The target is a REP-associated tyrosine transposase from Methylococcaceae, possibly just one domain of it.

Target sequence: MTEYRQFYLPKAMWFFTVNLADRKNNHLLIDKIDVLRDAFRYVKQRKPFHIDAIVIMPDHLHAIWTLPSDDGDYSVRWNMLKGRFSRAI

The binder is an antibody Fv, numbered sequentially along each chain.

Starting design: VH: QVQLVQSGAEVKKPGESLKISCKGSGYNFIVYPIGWVRQKPGKGLEWVGIILLVPDVKRYSPSFQGLVTFSADKSSSTAYLQWSSLQASDTAIYYCARLASYLIDLVIDVWGQGTTVTVSS VL: QSVLTQPPSASGTPGQRVTISCSGGSSDLRLFGVNWYQQLPATAPKLLIYNNDERPSGVSDRFSGSKSGTSASLAISGLQSVDEADYFCAAWDLRGVAMLFGGGTKLTVL

A model of the two together, with the target as the first chain:
């Protein structure tokens, strides 16, 4: 997860597309899916948010999050996810 | 509350085209992916594929690739499943399904009532 | 072909506890959250259990799920005649971007 795009949706929802293209034929997310689940759980516990939808494709993922009105920092959440995932693999 | 309402039963002949609908209500339709599931008479559940509305992405099960087409109309909160040329083997009940996320895994949490498609000479 | 394997049938008498198994065959169920669906006669399926053991609101606590290693189970306690249905396990396959379904188990209440 090296880059993403975001769009604001109604009612504090954010759309993300996260590319994995830095590594051709990258299937690391699929091979370490249990680590990825734990990373999401870790971030949700410490910096709550709602995952409205997430679909993981071989080379990218799409996500829609609803962020709290008093804590809308999606960049911090993505950095925490990346750090937790990288440290655990 | 959250509902998926599908179009009515269809009786068709081989070679005819067909487009069936699935209308969502009670939730923000564009947020949740729609899945399609086939159930042949007396058989189990078969995955047909998924459509995302944001972004517009479609993924078909290999056995359905080239045989069906997904589409959606965001303004009417309606998803569609379409055949250009029906065969007798397409006789089945077709369900639309709302996919919700639990962490990173998808779960069907709401099913349409199903559309019965009968294809016979 | 079904990637998830279920027995084709199960039976019990009212008041008994019945379990229905689901195994991954070549797929490692440890990597999947297993869901269970009930399909009453001539109706659409309904979600009973998600993420191995979680119940949606409105589902009786007579239904419970578990997963151990590569096998998952649905348990129905206090069996009732209204539980007579087909039961399907399912899991989201991240690699294939697809829902995997078991072949289904027809439960008969004697």

The site spans helices and strands, with hydrophobic target residues such as F15, I33, F40 and I54 alongside charged D31, R37 and D52. All structures and outcomes here are computed predictions rather than measurements. Each round modifies the incumbent, the best design so far. Binder residues are labelled heavy or light; all others are the target's.

## Round 1

Q: Light F32, in CDR-L1, grazes R37. Does light F32→Y improve binding?

A: No, predicted binding stays about level. Tyrosine makes no stable contact, suggesting a peripheral position. The starting design remains the incumbent.

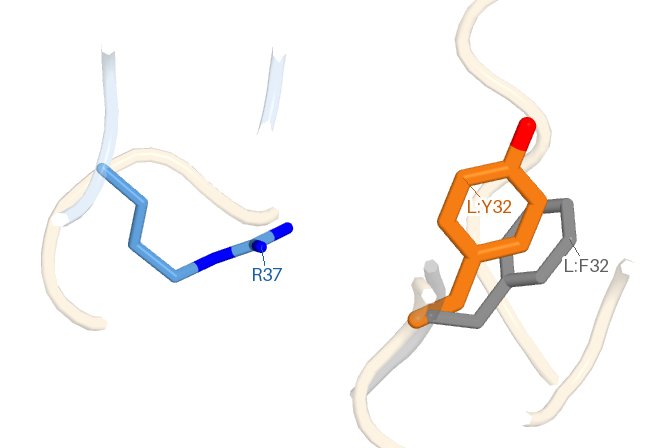
Light F32→Y near R37, with the old side chain gray, the new orange and target residues blue. Only one of the repeated predictions is pictured each time, with dashes for its possible hydrogen bonds; the text counts only contacts that most of the models share.

## Round 2

Q: Heavy V31 (CDR-H1) contacts M13, D52 and I64; heavy S101 (CDR-H3) touches A53 and hydrogen-bonds to I54's backbone. Does heavy V31→F + heavy S101→K loosen the hold?

A: Yes, the predicted hold is far weaker. No reliable pose emerges. Crowding is plausible, but neither substitution can be singled out.

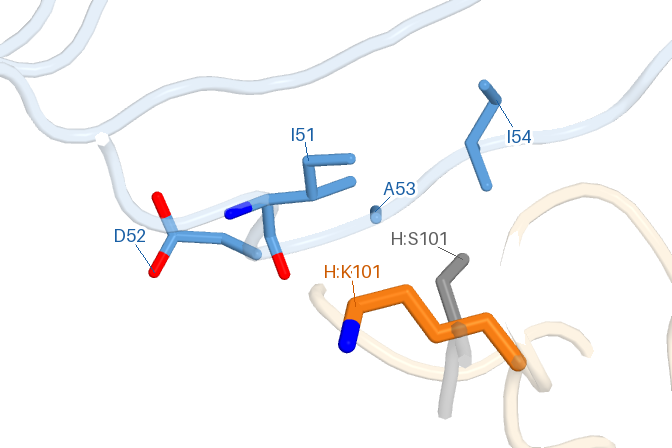
Heavy S101→K near I51, D52, A53 and I54.

## Round 3

Q: Heavy S101→F alone, replacing the serine against A53 and I54, would impair recognition. True?

A: True, modelled recognition falls sharply. The binder cannot be placed with confidence, perhaps because the ring is too large so near the target strand.

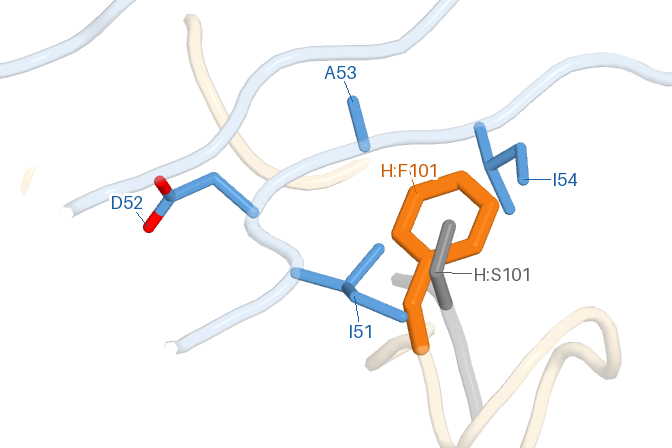
Heavy S101→F near I51, D52, A53 and I54.

## Round 4

Q: Does heavy V31→I, enlarging the side chain against M13, D52 and I64, impair binding?

A: No, predicted binding is essentially unchanged. Isoleucine keeps the same partners, so an extra carbon seems tolerated. The incumbent stays.

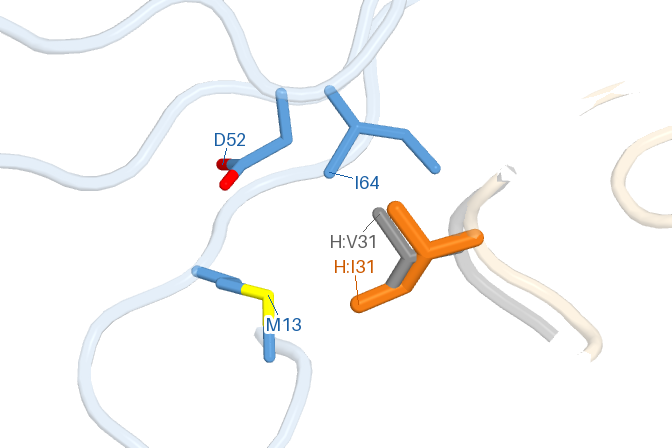
Heavy V31→I near M13, D52 and I64.

## Round 5

Q: Heavy L106, in CDR-H3, brushes I54 and V55. What happens with heavy L106→F?

A: Binding is expected to stay level, leaving the incumbent in place. The ring rests against A53, I54 and V55, but heavy S101 loses its hydrogen bond among other shifts, so gains and losses may cancel.

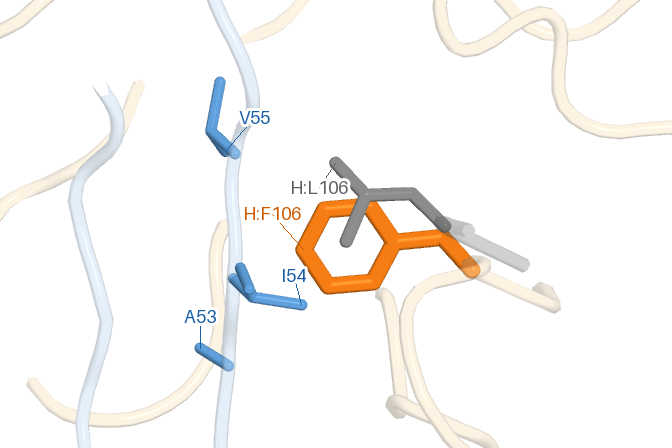
Heavy L106→F near A53, I54 and V55.

## Round 6

Q: Heavy Y32 (CDR-H1) skims D52, as heavy L106 does I54 and V55. Does heavy Y32→E + heavy L106→N improve binding?

A: No, predicted binding is far worse, without a dependable pose. Glutamate may repel D52, or polar asparagine may suit the hydrophobic strand poorly.

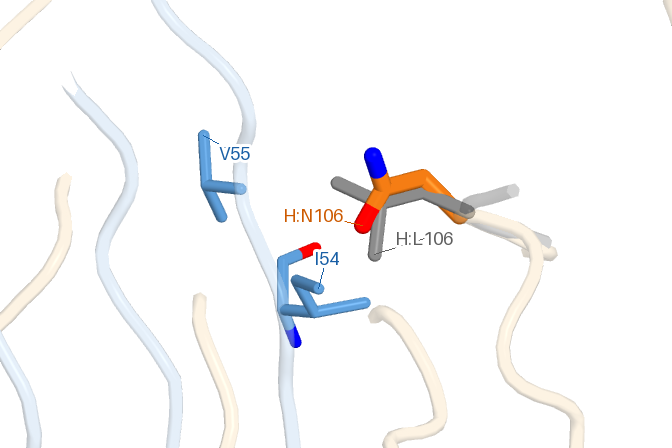
Heavy L106→N, laid onto the earlier design's pose, near I54 and V55.

## Round 7

Q: Does heavy V31→Y, replacing the valine against M13, D52 and I64, reduce the hold?

A: Yes, the modelled hold is reduced. Tyrosine retains only M13, and light R95 loses its salt bridge to D31. The ring probably fits less well than valine or isoleucine.

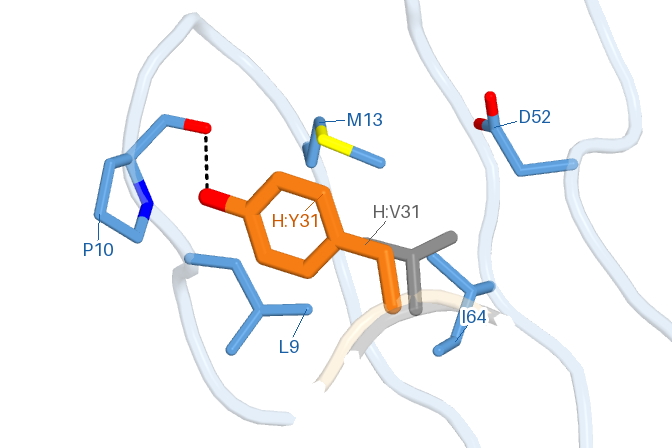
Heavy V31→Y near M13, D52 and I64.

## Round 8

Q: Heavy P55, in CDR-H2, lies against F15 and H62. Heavy P55→L would impair recognition. True?

A: Not true; predicted recognition holds steady. Leucine gives up H62 but keeps F15, which may be enough. The incumbent stays.

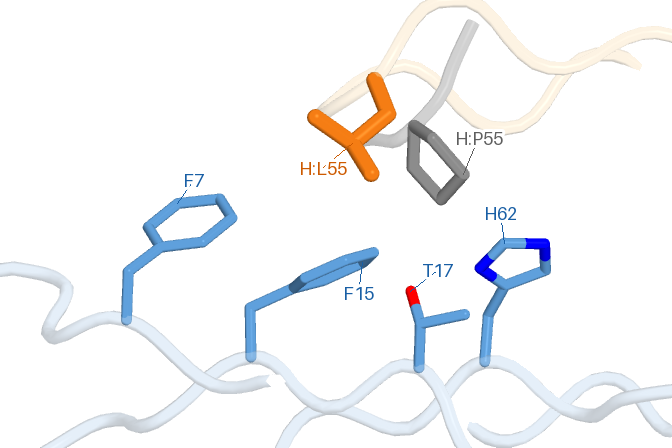
Heavy P55→L near F15 and H62.

## Round 9

Q: Does heavy Y32→H, replacing the tyrosine that skims D52, impair binding?

A: No, computed binding is about the same. Histidine also just reaches D52, suggesting a minor contact. Light R95 loses its salt bridge here too, so that loss alone hardly explains round 7. The incumbent stands.

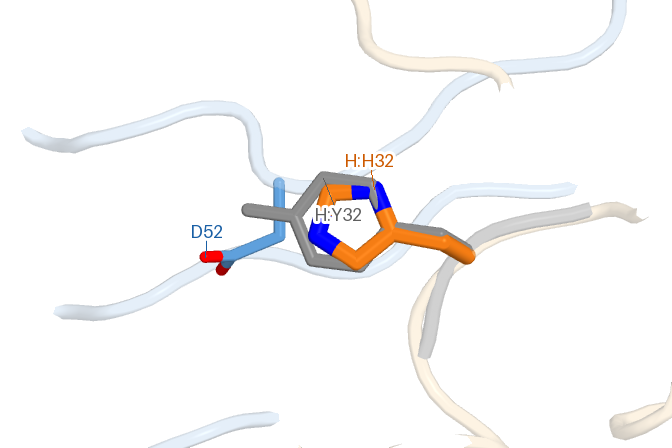
Heavy Y32→H near D52.

## Round 10

Q: In CDR-H3, heavy S101 meets A53 and I54, while heavy I104 nestles among I33, L36, R37, F40, I54 and I56. What happens with heavy S101→V + heavy I104→L?

A: Predicted binding improves, making this the incumbent. Valine trades the hydrogen bond for packing against I51 and I54, leucine keeps every partner except I56, and heavy L103 gains a backbone hydrogen bond to R37. Better hydrophobic fit is plausible, though neither substitution is isolated.

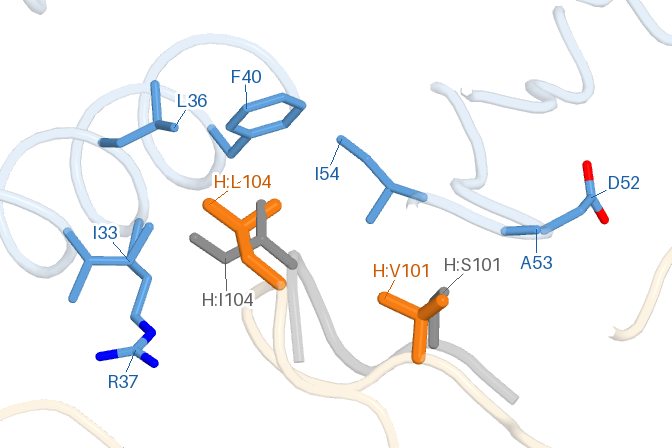
Heavy S101→V + heavy I104→L near I33, L36, R37, F40 and I54.

## Round 11

Q: Heavy P33, in CDR-H1, lightly touches A53 and V55. Does heavy P33→V improve binding?

A: No, it is predicted to bind worse. Valine makes the same faint contacts, which leave the decline unexplained; proline's rigidity may support the loop.

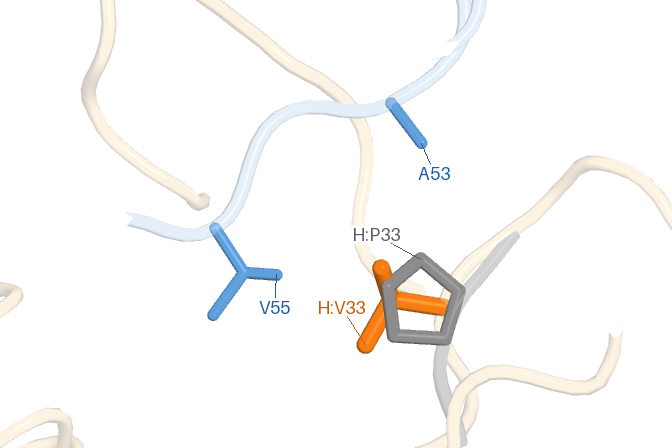
Heavy P33→V near A53 and V55.

## Round 12

Q: Heavy N28 (CDR-H1) grazes M13, and heavy D105 (CDR-H3) forms a salt bridge with R37. Does heavy N28→I + heavy D105→Q loosen the hold?

A: Yes, the predicted hold weakens greatly, and no trustworthy pose remains. Losing the charge opposite R37 is a likely cause, but either substitution could contribute.

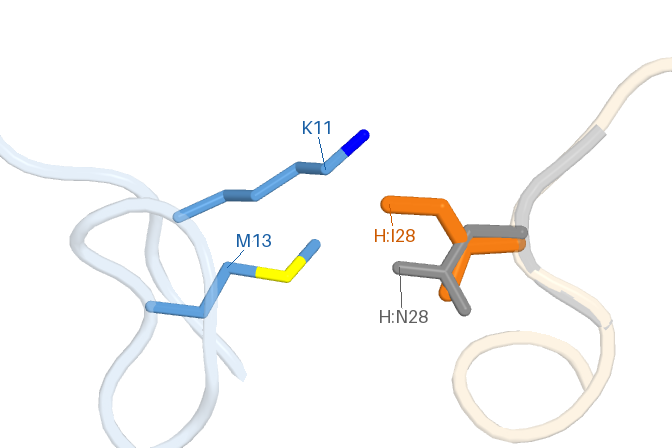
Heavy N28→I near K11 and M13.

## Round 13

Q: Heavy L52, in CDR-H2, rests on V55 and H62. Heavy L52→M would impair recognition. True?

A: True, modelled recognition declines. Methionine reaches the same partners, so contacts offer no explanation; its flexible chain may cost more to hold still.

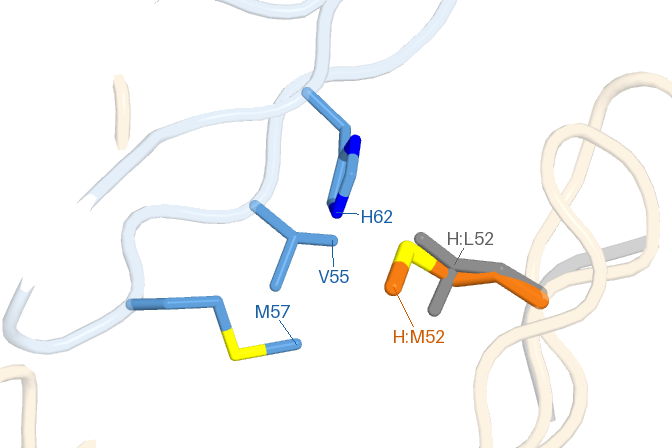
Heavy L52→M near V55, M57 and H62.

## Round 14

Q: Heavy V54, in CDR-H2, sits against F15. Does heavy V54→K impair binding?

A: Yes, predicted binding is impaired. Lysine still meets F15, but its charge probably suits this hydrophobic patch poorly.

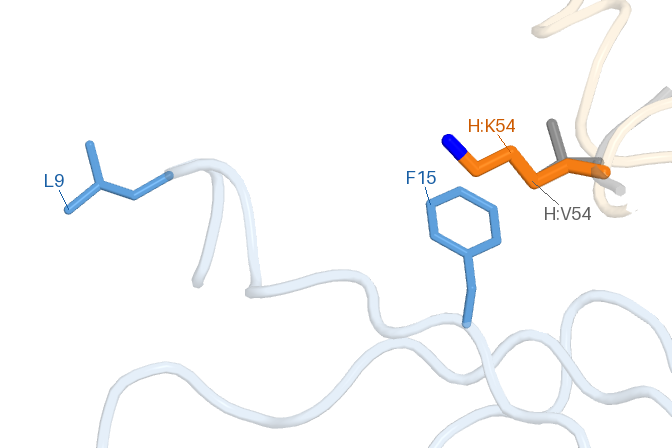
Heavy V54→K near L9 and F15.

## Round 15

Q: Heavy P55 contacts F15 and H62; light L31 (CDR-L1) touches D31 and I33 and makes a backbone hydrogen bond to R37. What happens with heavy P55→S + light L31→S?

A: Binding is expected to stay level, so the incumbent remains. Heavy S55 keeps F15 and hydrogen-bonds to H62, while light S31 retains only the backbone bond. The effects may offset each other.

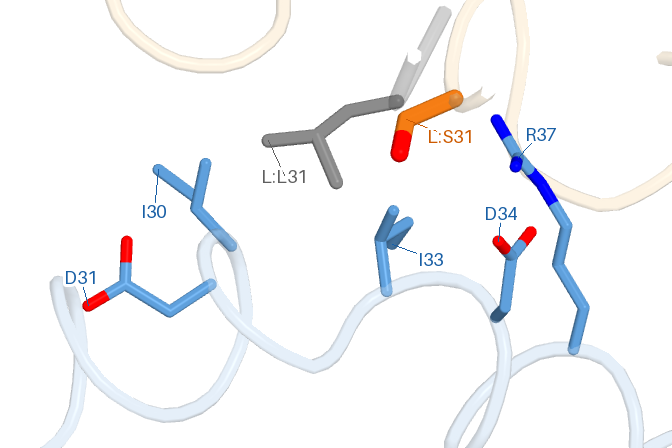
Light L31→S near D31, I33 and R37.

## Round 16

Q: Does heavy P55→A, removing the ring against F15 and H62, improve binding?

A: Yes, predicted binding rises, and this becomes the incumbent. Alanine keeps only F15, but heavy V54 gains L9 and I64, and heavy P33 settles against A53. A small nonpolar residue may let the loop seat better, since leucine and serine brought no gain, albeit in other sequence contexts.

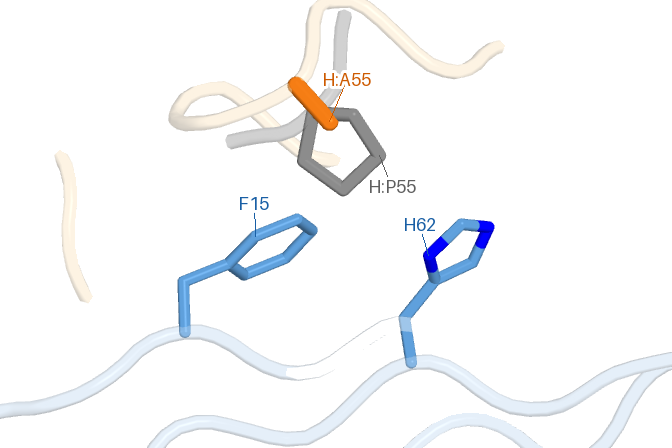
Heavy P55→A near F15 and H62.

## Round 17

Q: Heavy V31 now contacts M13 and D52, and heavy V57 (CDR-H2) touches H62. Does heavy V31→T + heavy V57→I reduce the hold?

A: No, the computed hold is about the same. Threonine loses D52 while isoleucine adds F15, possibly an even trade. The incumbent stays.

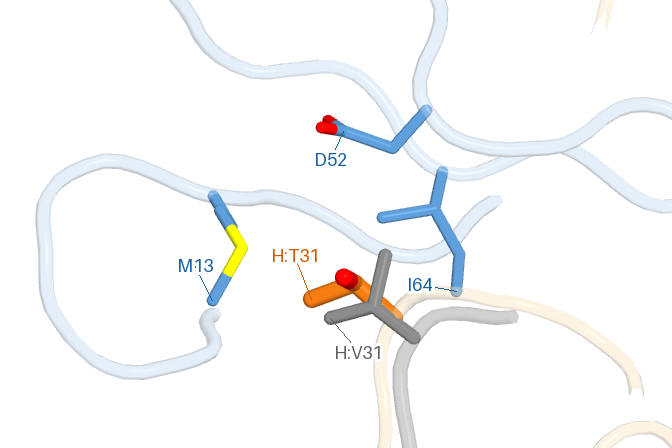
Heavy V31→T near M13, D52 and I64.

## What the predictions favor

The best design comes from round 16 and carries heavy P55→A + heavy S101→V + heavy I104→L. It is predicted to bind far better than the start, with a confidently modelled interface.

Final design: VH: QVQLVQSGAEVKKPGESLKISCKGSGYNFIVYPIGWVRQKPGKGLEWVGIILLVADVKRYSPSFQGLVTFSADKSSSTAYLQWSSLQASDTAIYYCARLAVYLLDLVIDVWGQGTTVTVSS VL: QSVLTQPPSASGTPGQRVTISCSGGSSDLRLFGVNWYQQLPATAPKLLIYNNDERPSGVSDRFSGSKSGTSASLAISGLQSVDEADYFCAAWDLRGVAMLFGGGTKLTVL

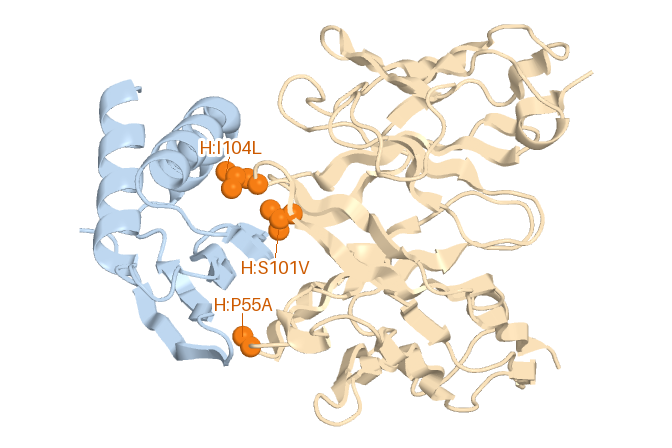
The final complex, with the target pale blue, the binder pale orange and side chains differing from the start as orange spheres.

The predictions favor an aliphatic core: heavy L104 against L36, R37, F40 and I54, with compact heavy V101 against A53 and I54. Target R37 takes a salt bridge from acidic heavy D105 and backbone hydrogen bonds from heavy L103 and light L31. Nearby, light L94 covers I30 and I33, light V97 meets M57, and light R95 forms an apparently dispensable salt bridge with D31.

Along the strands, they favor modest nonpolar side chains: valine or isoleucine at heavy 31, proline at heavy 33, leucine at heavy 52, and heavy V54 with small heavy A55 over F15.

They disfavor aromatic bulk at heavy 31 or 101, valine at heavy 33, methionine at heavy 52 and lysine at heavy 54. Lysine at heavy 101, neutralizing heavy D105, and glutamate at heavy 32 with asparagine at heavy 106 also look risky, though that evidence comes only from paired substitutions.